# A nanobody against an archease domain-containing protein

The target is an archease domain-containing protein from unclassified Candidatus Omnitrophota.

Target sequence: MHNFYKLIPHTADLGIEVWADDLTGLYINSARALFDLIVGLNNIEKKEKQIVSADGIDKEDLLISFLNELVFLFATKKFLFSNFQVGEISDTRIRITAEGEKFDPDKHEIIHEIKAATYHDINIEKVNNHYVTRIIFDV

Starting nanobody, numbered sequentially along the chain: EVQLVESGGGLVQAGGSLRLFCAASGFTVSSYNMAWLRQAPGKRREWVALIRSDGRIKYADSVKDRFTISRDNAKNTVSLQMNSLKPEDTAIYFCARGGFRPSVLWGQGTQVTVSS

In silico complex, binder last:
């Protein structure tokens, strides 16, 4: 069990709740949760780096666009990521260095086949000095 | 052709009101998160008001209770009613469609100038 997200009940899709101490951390922890759900973070070696960028119209749109860029990279180029370092972030743009490896069917077992992060129930809240959001994935 | 066209900008005195319109073509506004953003001279573009595809609405703190975003699905438009305008509201106002692939779509902007 990881201390940065938890599964939440959902009938047809896969839902999580993610938390962090700041907004940058929330984006990172959401990305870590995505790949933990796909194959398990501990199964992803840090062999290569890539720059990943996304745009949005506010922080929620940006988060979903960023996660979907990662889903796209896995679907089209088979990249798995386990480590993330933010270079630039605002309410409308993120640029991050993502570290991981290509999917290897002899090494990695897909746990969840995630098709997309959805905008359903997305709402980033600040509670005391923590950030929290729910994310619903289409499987 | 997919595009957003803003209208309704102009010069208005402080305390006055203005209504901006955003006409969308090539897609249905109710299927996307739609927003108004603004850019004052020498400043970064900032979001102002957003209406999500599910109908939820958010406002920046600086415009809360003065601006109202609305969506007319029959006309495929998004509008921004701006009341109690202040000189600091002076900016180019942009309509935008959020989303992932295709990326964010921007209109060309409409100028709002609030004189004291």
């Amino acid at each position: 069990m990881h201390n940065f997200y938890k599964l939440i009940p959902h009938t047809a899709d896969l839902g999580i709740e993610v938390w962090a101490d700041d907004l940058t951390g929330l984006y990172i922890n959401s990305a870590r949760a995505l790949f933990d759900l796909i194959v398990g973070l501990n199964n992803i070696e840090k062999k290569e780096k890539q720059i990943v960028s996304a745009d949005g119209i506010d922080k929620e749109d940006l988060l979903i666009s960023f996660l979907n860029e990662l889903v796209f990279l896995f679907a089209t180029k088979k990249f798995l990521f386990s480590n993330f370092q933010v270079g630039e972030i605002s309410d409308t743009r993120i640029r991050i260095t993502a570290e991981g490896e290509k999917f290897d069917p002899d090494k990695h077992e897909i746990i969840h086949e995630i098709k997309a992060a959805t905008y359903h129930d997305i709402n980033i809240e600040k509670v005391n000095n923590h950030y929290v959001t729910r994310i619903i994935f289409d499987v | 052709e997919v595009q957003l066209v803003e209208s309704g900008g102009g010069l208005v005195q402080a305390g006055g009101s203005l209504r901006l319109f955003c006409a969308a073509s090539g897609f249905t506004v109710s299927s996307y998160n739609m927003a108004w953003l603004r850019q004052a001279p020498g400043k970064r573009r900032e979001w102002v008001a957003l209406i999500r595809s599910d109908g939820r609405i958010k406002y920046a703190d600086s415009v809360k209770d003065r601006f109202t975003i609305s969506r007319d699905n029959a006309k495929n438009t998004v509008s921004l009613q701006m009341n109690s305008l202040k000189p600091e509201d002076t900016a180019i106002y942009f309509c935008a469609r959020g989303g992932f692939r295709p990326s964010v779509l921007w209109g060309q902007g409409t100028q709002v100038t609030v004189s004291s």

All structures and outcomes here come from computational prediction, and no binding has been measured.

## CDR3 and the target's helical face

Problem: Estimate whether the nanobody mutation Arg101Lys improves, impairs or maintains binding.

Solution: It is predicted to impair binding. In the parent (the best design so far), Arg101 forms a salt bridge with target Glu69 and rests against target Phe72. The lysine variant has no reliable pose, so positive charge alone seems insufficient.

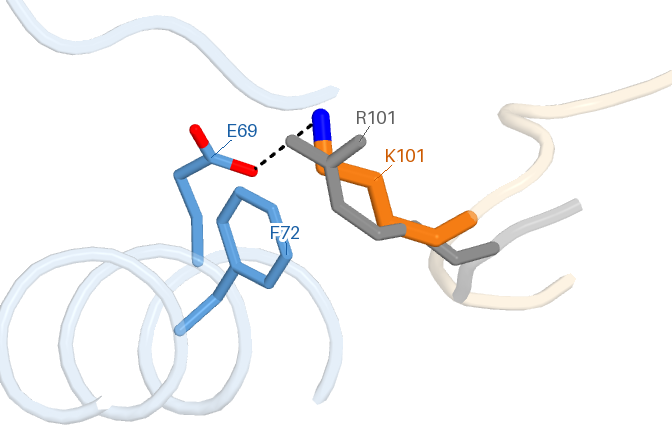
Arg101Lys near Glu69 and Phe72, with the old side chain gray, the new one orange and target residues blue. The close-ups each come from a single predicted structure, whose polar contacts are dashed; a bond that most other predictions lack is treated as absent in the text.

Problem: Tag the Gly99Ile variant as better, worse or a tie.

Solution: Far worse, by prediction. The backbone of binder Gly99 hydrogen-bonds to target Ser65. So close an approach may leave no room for branched isoleucine, and the variant cannot be placed with confidence.

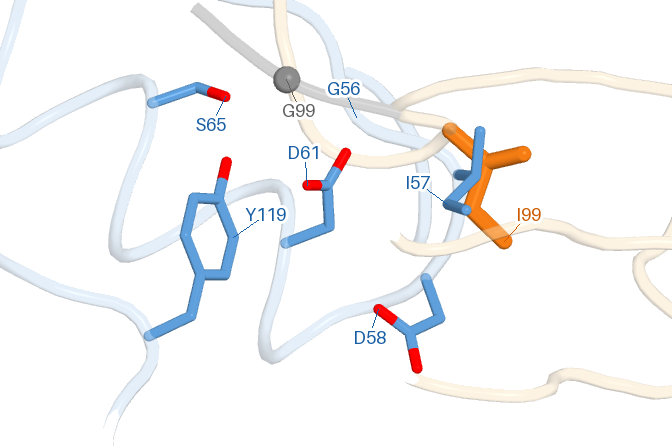
Gly99Ile laid onto the parent's pose, near target Ile57, Asp61 and Ser65.

Problem: Would the Arg101Tyr variant bind less well than the parent?

Solution: Yes, it is expected to bind less well. Tyrosine could in principle stack on target Phe72, but it cannot form the salt bridge with Glu69. No dependable pose emerges.

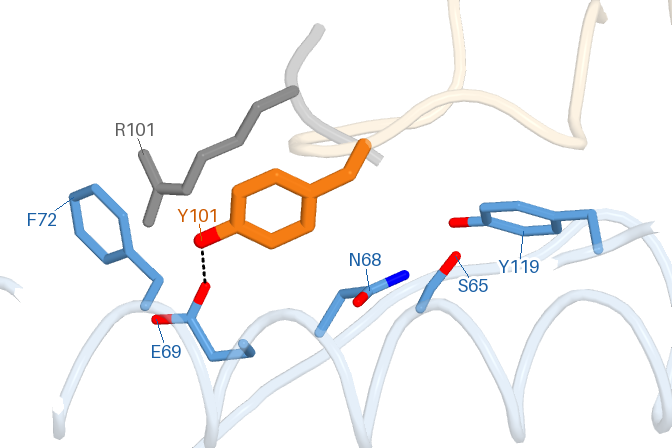
Arg101Tyr with target Asn68, Glu69 and Phe72.

Problem: Does Gly99Tyr loosen the nanobody's hold on the target?

Solution: Yes, the predicted hold is much weaker, and the pose is uncertain. An aromatic ring fares as poorly as isoleucine, suggesting that the approach to target Ser65 needs glycine's small size or backbone flexibility.

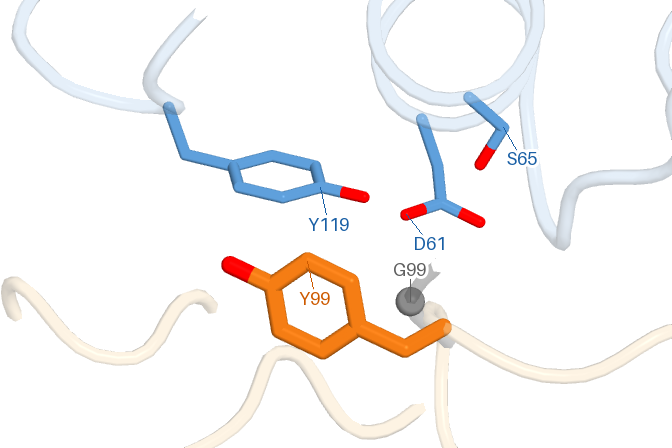
Gly99Tyr laid onto the parent's pose, near target Asp61, Ser65 and Tyr119.

## CDR2 and the acidic patch

Problem: Only variants that improve binding are worth keeping. Does Lys58Arg qualify?

Solution: It does not; predicted binding is about level. Arginine retains the lysine's salt bridges with target Asp58 and Glu60, along with its proximity to the like-charged target Lys59. Either positive side chain appears to serve, and the parent keeps Lys58.

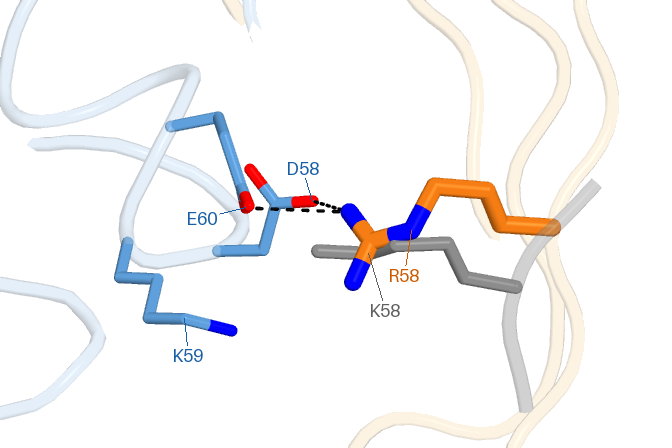
Lys58Arg beside target Asp58, Lys59 and Glu60.

## Along the CDR3 loop

Problem: What is the verdict on Gly98Tyr?

Solution: Unfavorable, with weaker predicted binding. Binder Gly98 only grazes target Ile57 and Asp61, which might suggest a gap to fill. Yet tyrosine leaves the pose unresolved, perhaps by crowding the loop.

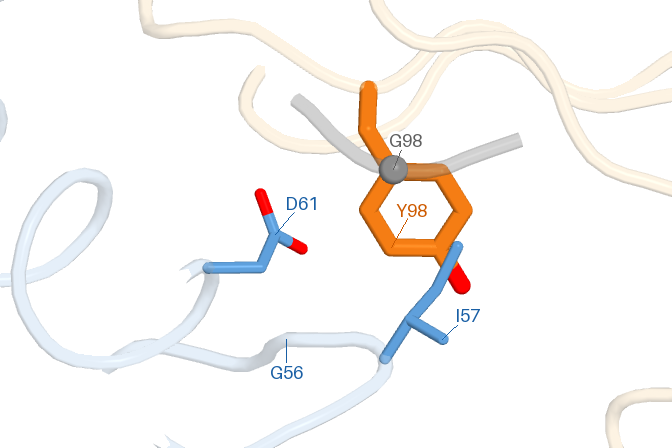
Gly98Tyr near target Gly56, Ile57 and Asp61.

Problem: Estimate how Phe100Met affects binding.

Solution: It likely maintains binding, according to the prediction. Binder Phe100 lies against target Ser65, Asn68, Glu69 and Phe72, whereas methionine only brushes Ser65 and Tyr119. Binder Arg101 gains packing against target Asn68, which may compensate. The parent keeps Phe100.

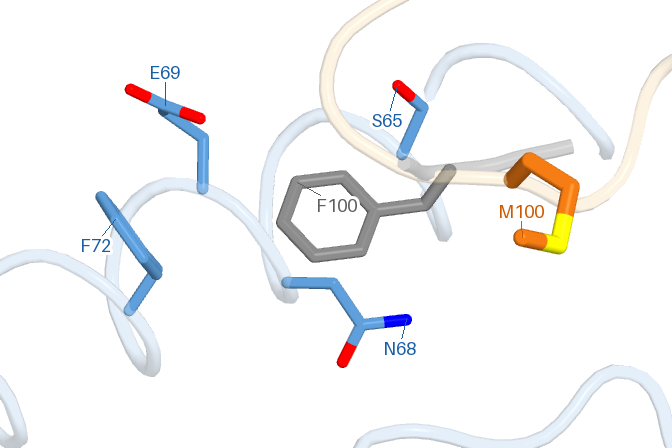
Phe100Met with target Ser65, Asn68, Glu69 and Phe72.

Problem: Is the Gly98Leu variant better, worse or a tie?

Solution: Worse, as modelled. Leucine might seem a natural partner for target Ile57, which the glycine hardly reaches, but no trustworthy pose results. As with tyrosine, added bulk may be the difficulty.

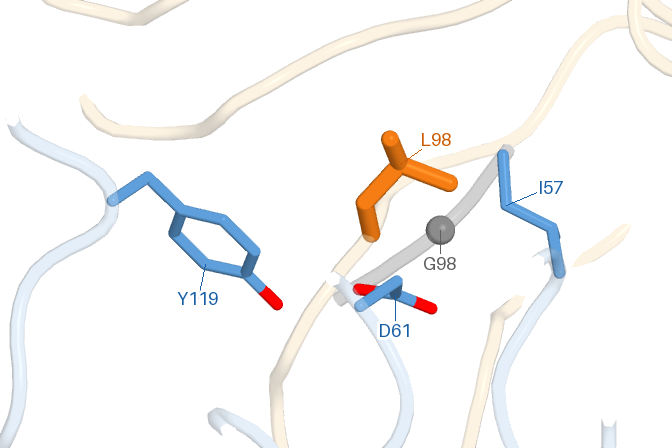
Gly98Leu near target Ile57, Asp61 and Tyr119.

Problem: Would Arg101Asn bind less well than the parent?

Solution: Yes, predicted binding falls, and the placement is unclear. Short, neutral asparagine probably offers neither arginine's reach to target Glu69 nor its broad surface for Phe72.

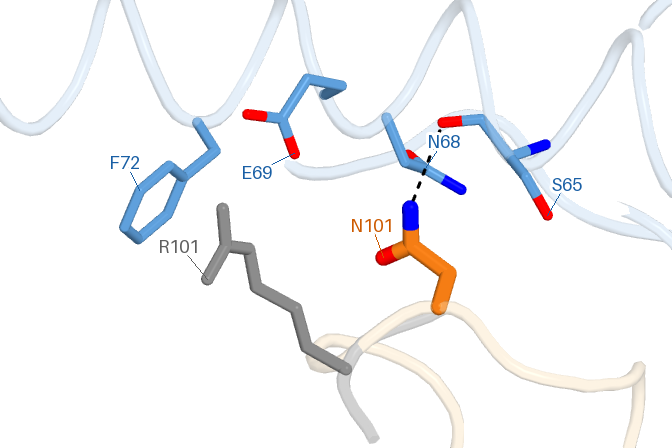
Arg101Asn with target Asn68, Glu69 and Phe72.

Problem: Does Phe100His reduce the hold on the target?

Solution: Yes, the computed hold is reduced, with no settled pose. Histidine keeps a ring but is smaller and more polar. Since methionine is tolerated, the target surface from Ser65 to Phe72 may value hydrophobic bulk more than aromaticity itself.

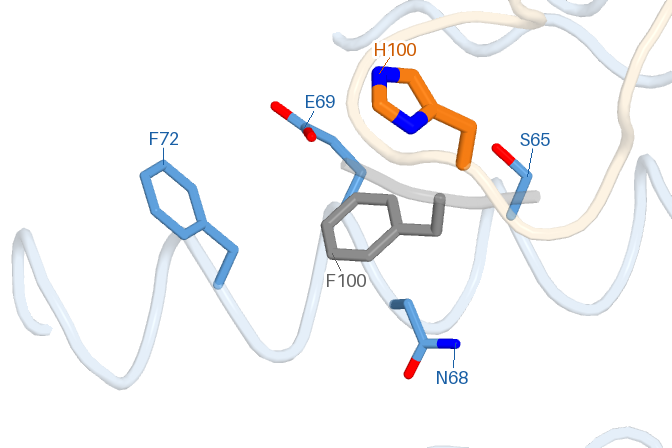
Phe100His with target Ser65, Asn68, Glu69 and Phe72.

Problem: Does Gly98Arg qualify as an improvement?

Solution: It does not; predicted binding goes down. Target Asp61 is a potential salt-bridge partner just beside the glycine, yet the variant finds no convincing pose. Aromatic, aliphatic and charged replacements all lose here, which points to limited space or a loop shape that depends on glycine.

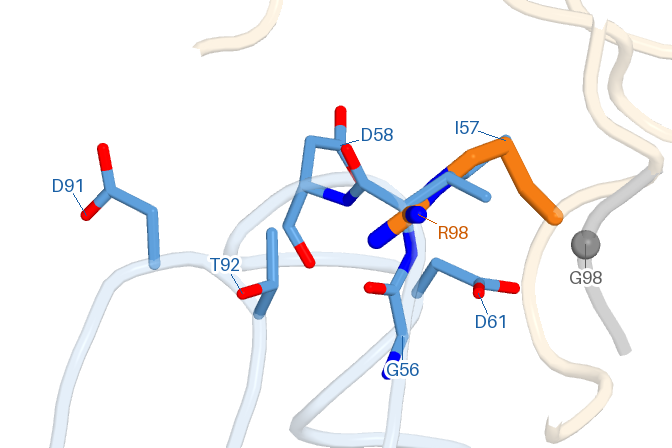
Gly98Arg laid onto the parent's pose, near target Ile57, Asp58 and Asp61.

Problem: What is the verdict on Arg101Met?

Solution: Unfavorable: binding is predicted to weaken, and the pose is in doubt. Methionine is long enough that it might pack against target Phe72, but has no charge for Glu69. Given the lysine result too, arginine's flat, charged guanidinium group may be what matters.

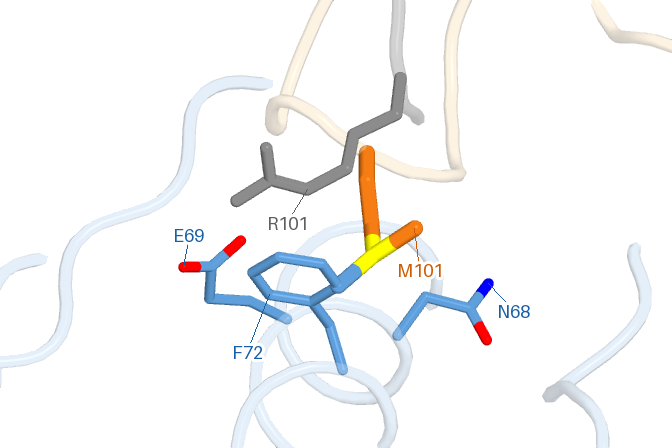
Arg101Met near target Asn68, Glu69 and Phe72.

Problem: Estimate whether Phe100Tyr improves, impairs or maintains binding.

Solution: It is predicted to improve binding, and this variant becomes the parent. Tyrosine still packs against target Ser65, Asn68 and Glu69, though no longer against Phe72. It adds hydrogen bonds to Glu69 and to the backbone of Asn68. The gain plausibly comes from keeping a large ring while giving these polar groups a hydroxyl partner.

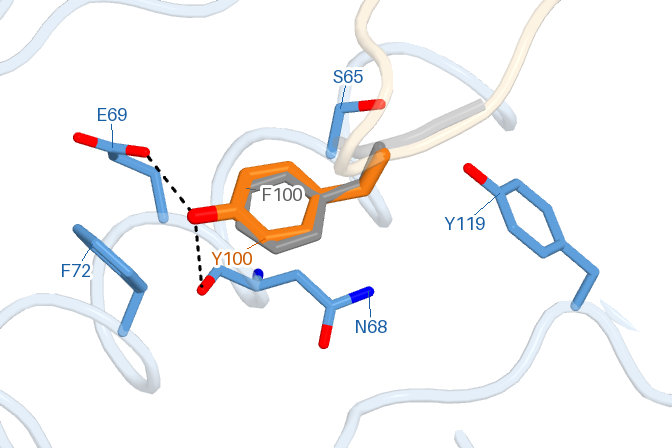
Phe100Tyr with target Ser65, Asn68, Glu69 and Phe72.

Problem: Tag Arg101Glu, made on the Tyr100 parent, as better, worse or a tie.

Solution: Far worse, by prediction. In this parent, binder Arg101 rests on target Phe72 without its earlier salt bridge. Glutamate yields no credible pose; it probably gives up that packing and brings a repelling charge near target Glu69.

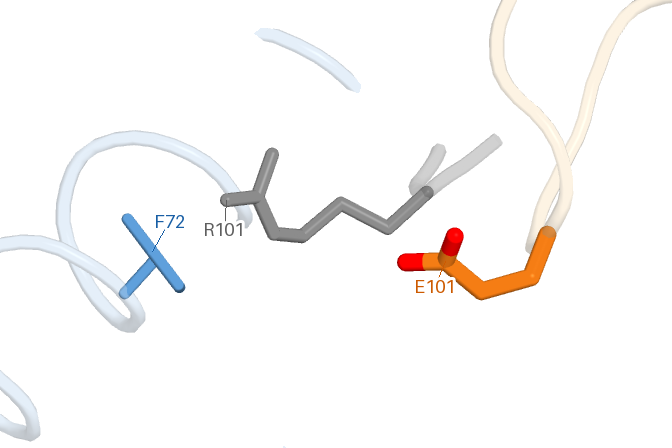
Arg101Glu laid onto the parent's pose, beside target Phe72.

## CDR2 and the target's loops

Problem: Would the Leu50Arg variant bind less well than the parent?

Solution: No, it is predicted to bind far better, and it becomes the parent. Binder Leu50 packs against target Ile57 and Asp58, whereas arginine forms salt bridges with Asp58 and Glu60. A positive charge seems to suit this acidic patch much better than a hydrocarbon does.

Neighboring contacts shift too. Binder Lys58 gives up its salt bridge with target Asp58 and gains a hydrogen bond to target Asn123. The backbone of binder Trp47 now hydrogen-bonds to target Asp91, and binder Arg52 bonds to the backbone of target Tyr119. These changes may share in the gain.

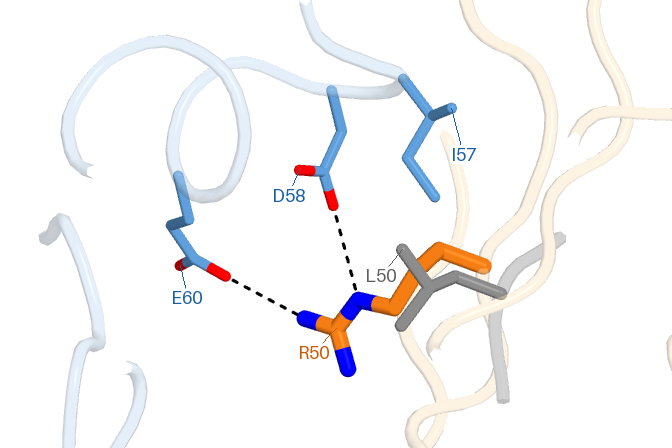
Leu50Arg with target Ile57, Asp58 and Glu60.

Problem: Does Arg56Asn weaken the hold on the target?

Solution: No, the predicted hold is about the same. Binder Arg56 forms a salt bridge with target Asp121 in the starting design, but only skims it in the current parent. Asparagine makes no consistent target contact, and binder Arg52 loses its bond to target Tyr119. Neither contact appears essential, and the parent keeps Arg56.

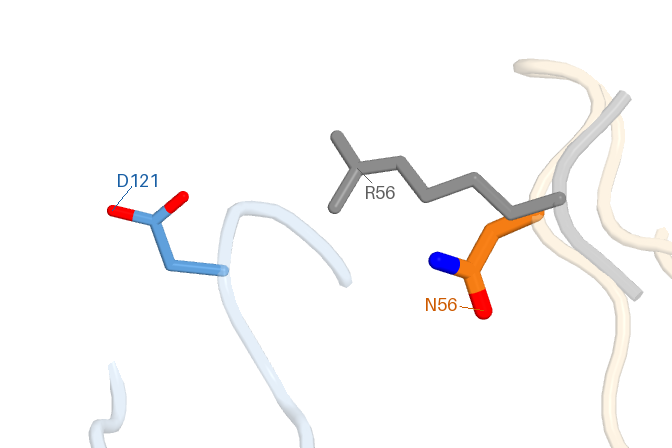
Arg56Asn near target Asp121.

## The assembled interface

The best design overall carries Phe100Tyr and Leu50Arg. It is predicted to bind far better than the starting nanobody, and its interface is modelled with confidence.

Final sequence: EVQLVESGGGLVQAGGSLRLFCAASGFTVSSYNMAWLRQAPGKRREWVARIRSDGRIKYADSVKDRFTISRDNAKNTVSLQMNSLKPEDTAIYFCARGGYRPSVLWGQGTQVTVSS

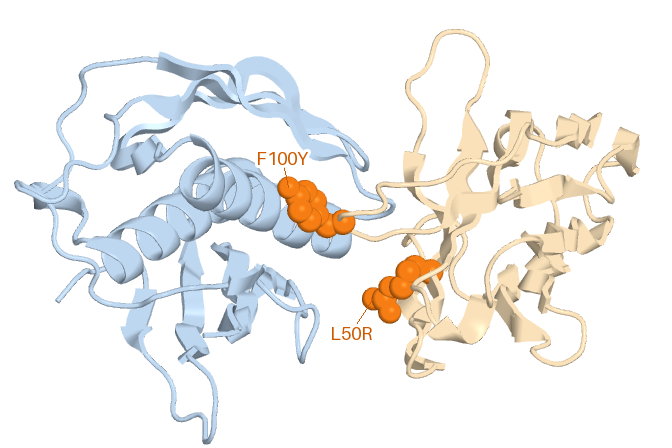
The whole final complex, with the target pale blue, the nanobody pale orange and the side chains of the Leu50Arg and Phe100Tyr mutations as orange spheres.

At the target's acidic Asp58 and Glu60, the predictions favor positive charge. Binder Arg50 pairs with both, and binder Lys58 also pairs with Glu60. Arginine does about as well at binder position 58, though it is tested only in the starting design.

Along the target's helical face, they favor a large side chain at binder position 100, best of all tyrosine, which both packs and hydrogen-bonds at Asn68 and Glu69. Arginine at binder position 101, against target Phe72, outperforms every replacement tried. Glycine is preferred at 98 and 99, with the Gly99 backbone bonding to target Asp61 and Ser65.

Other contacts are present in the model but untested by mutation. Binder Ala35, Ala96 and Val104 pack around target Ile57, and framework Trp47 and Trp106 meet target Asp91 and Thr92, respectively. Binder Arg52 bonds to the backbone of target Tyr119 and Ile122.

The predictions argue against bulky side chains at binder positions 98 and especially 99, histidine at 100, and replacing Arg101, above all with a negative charge.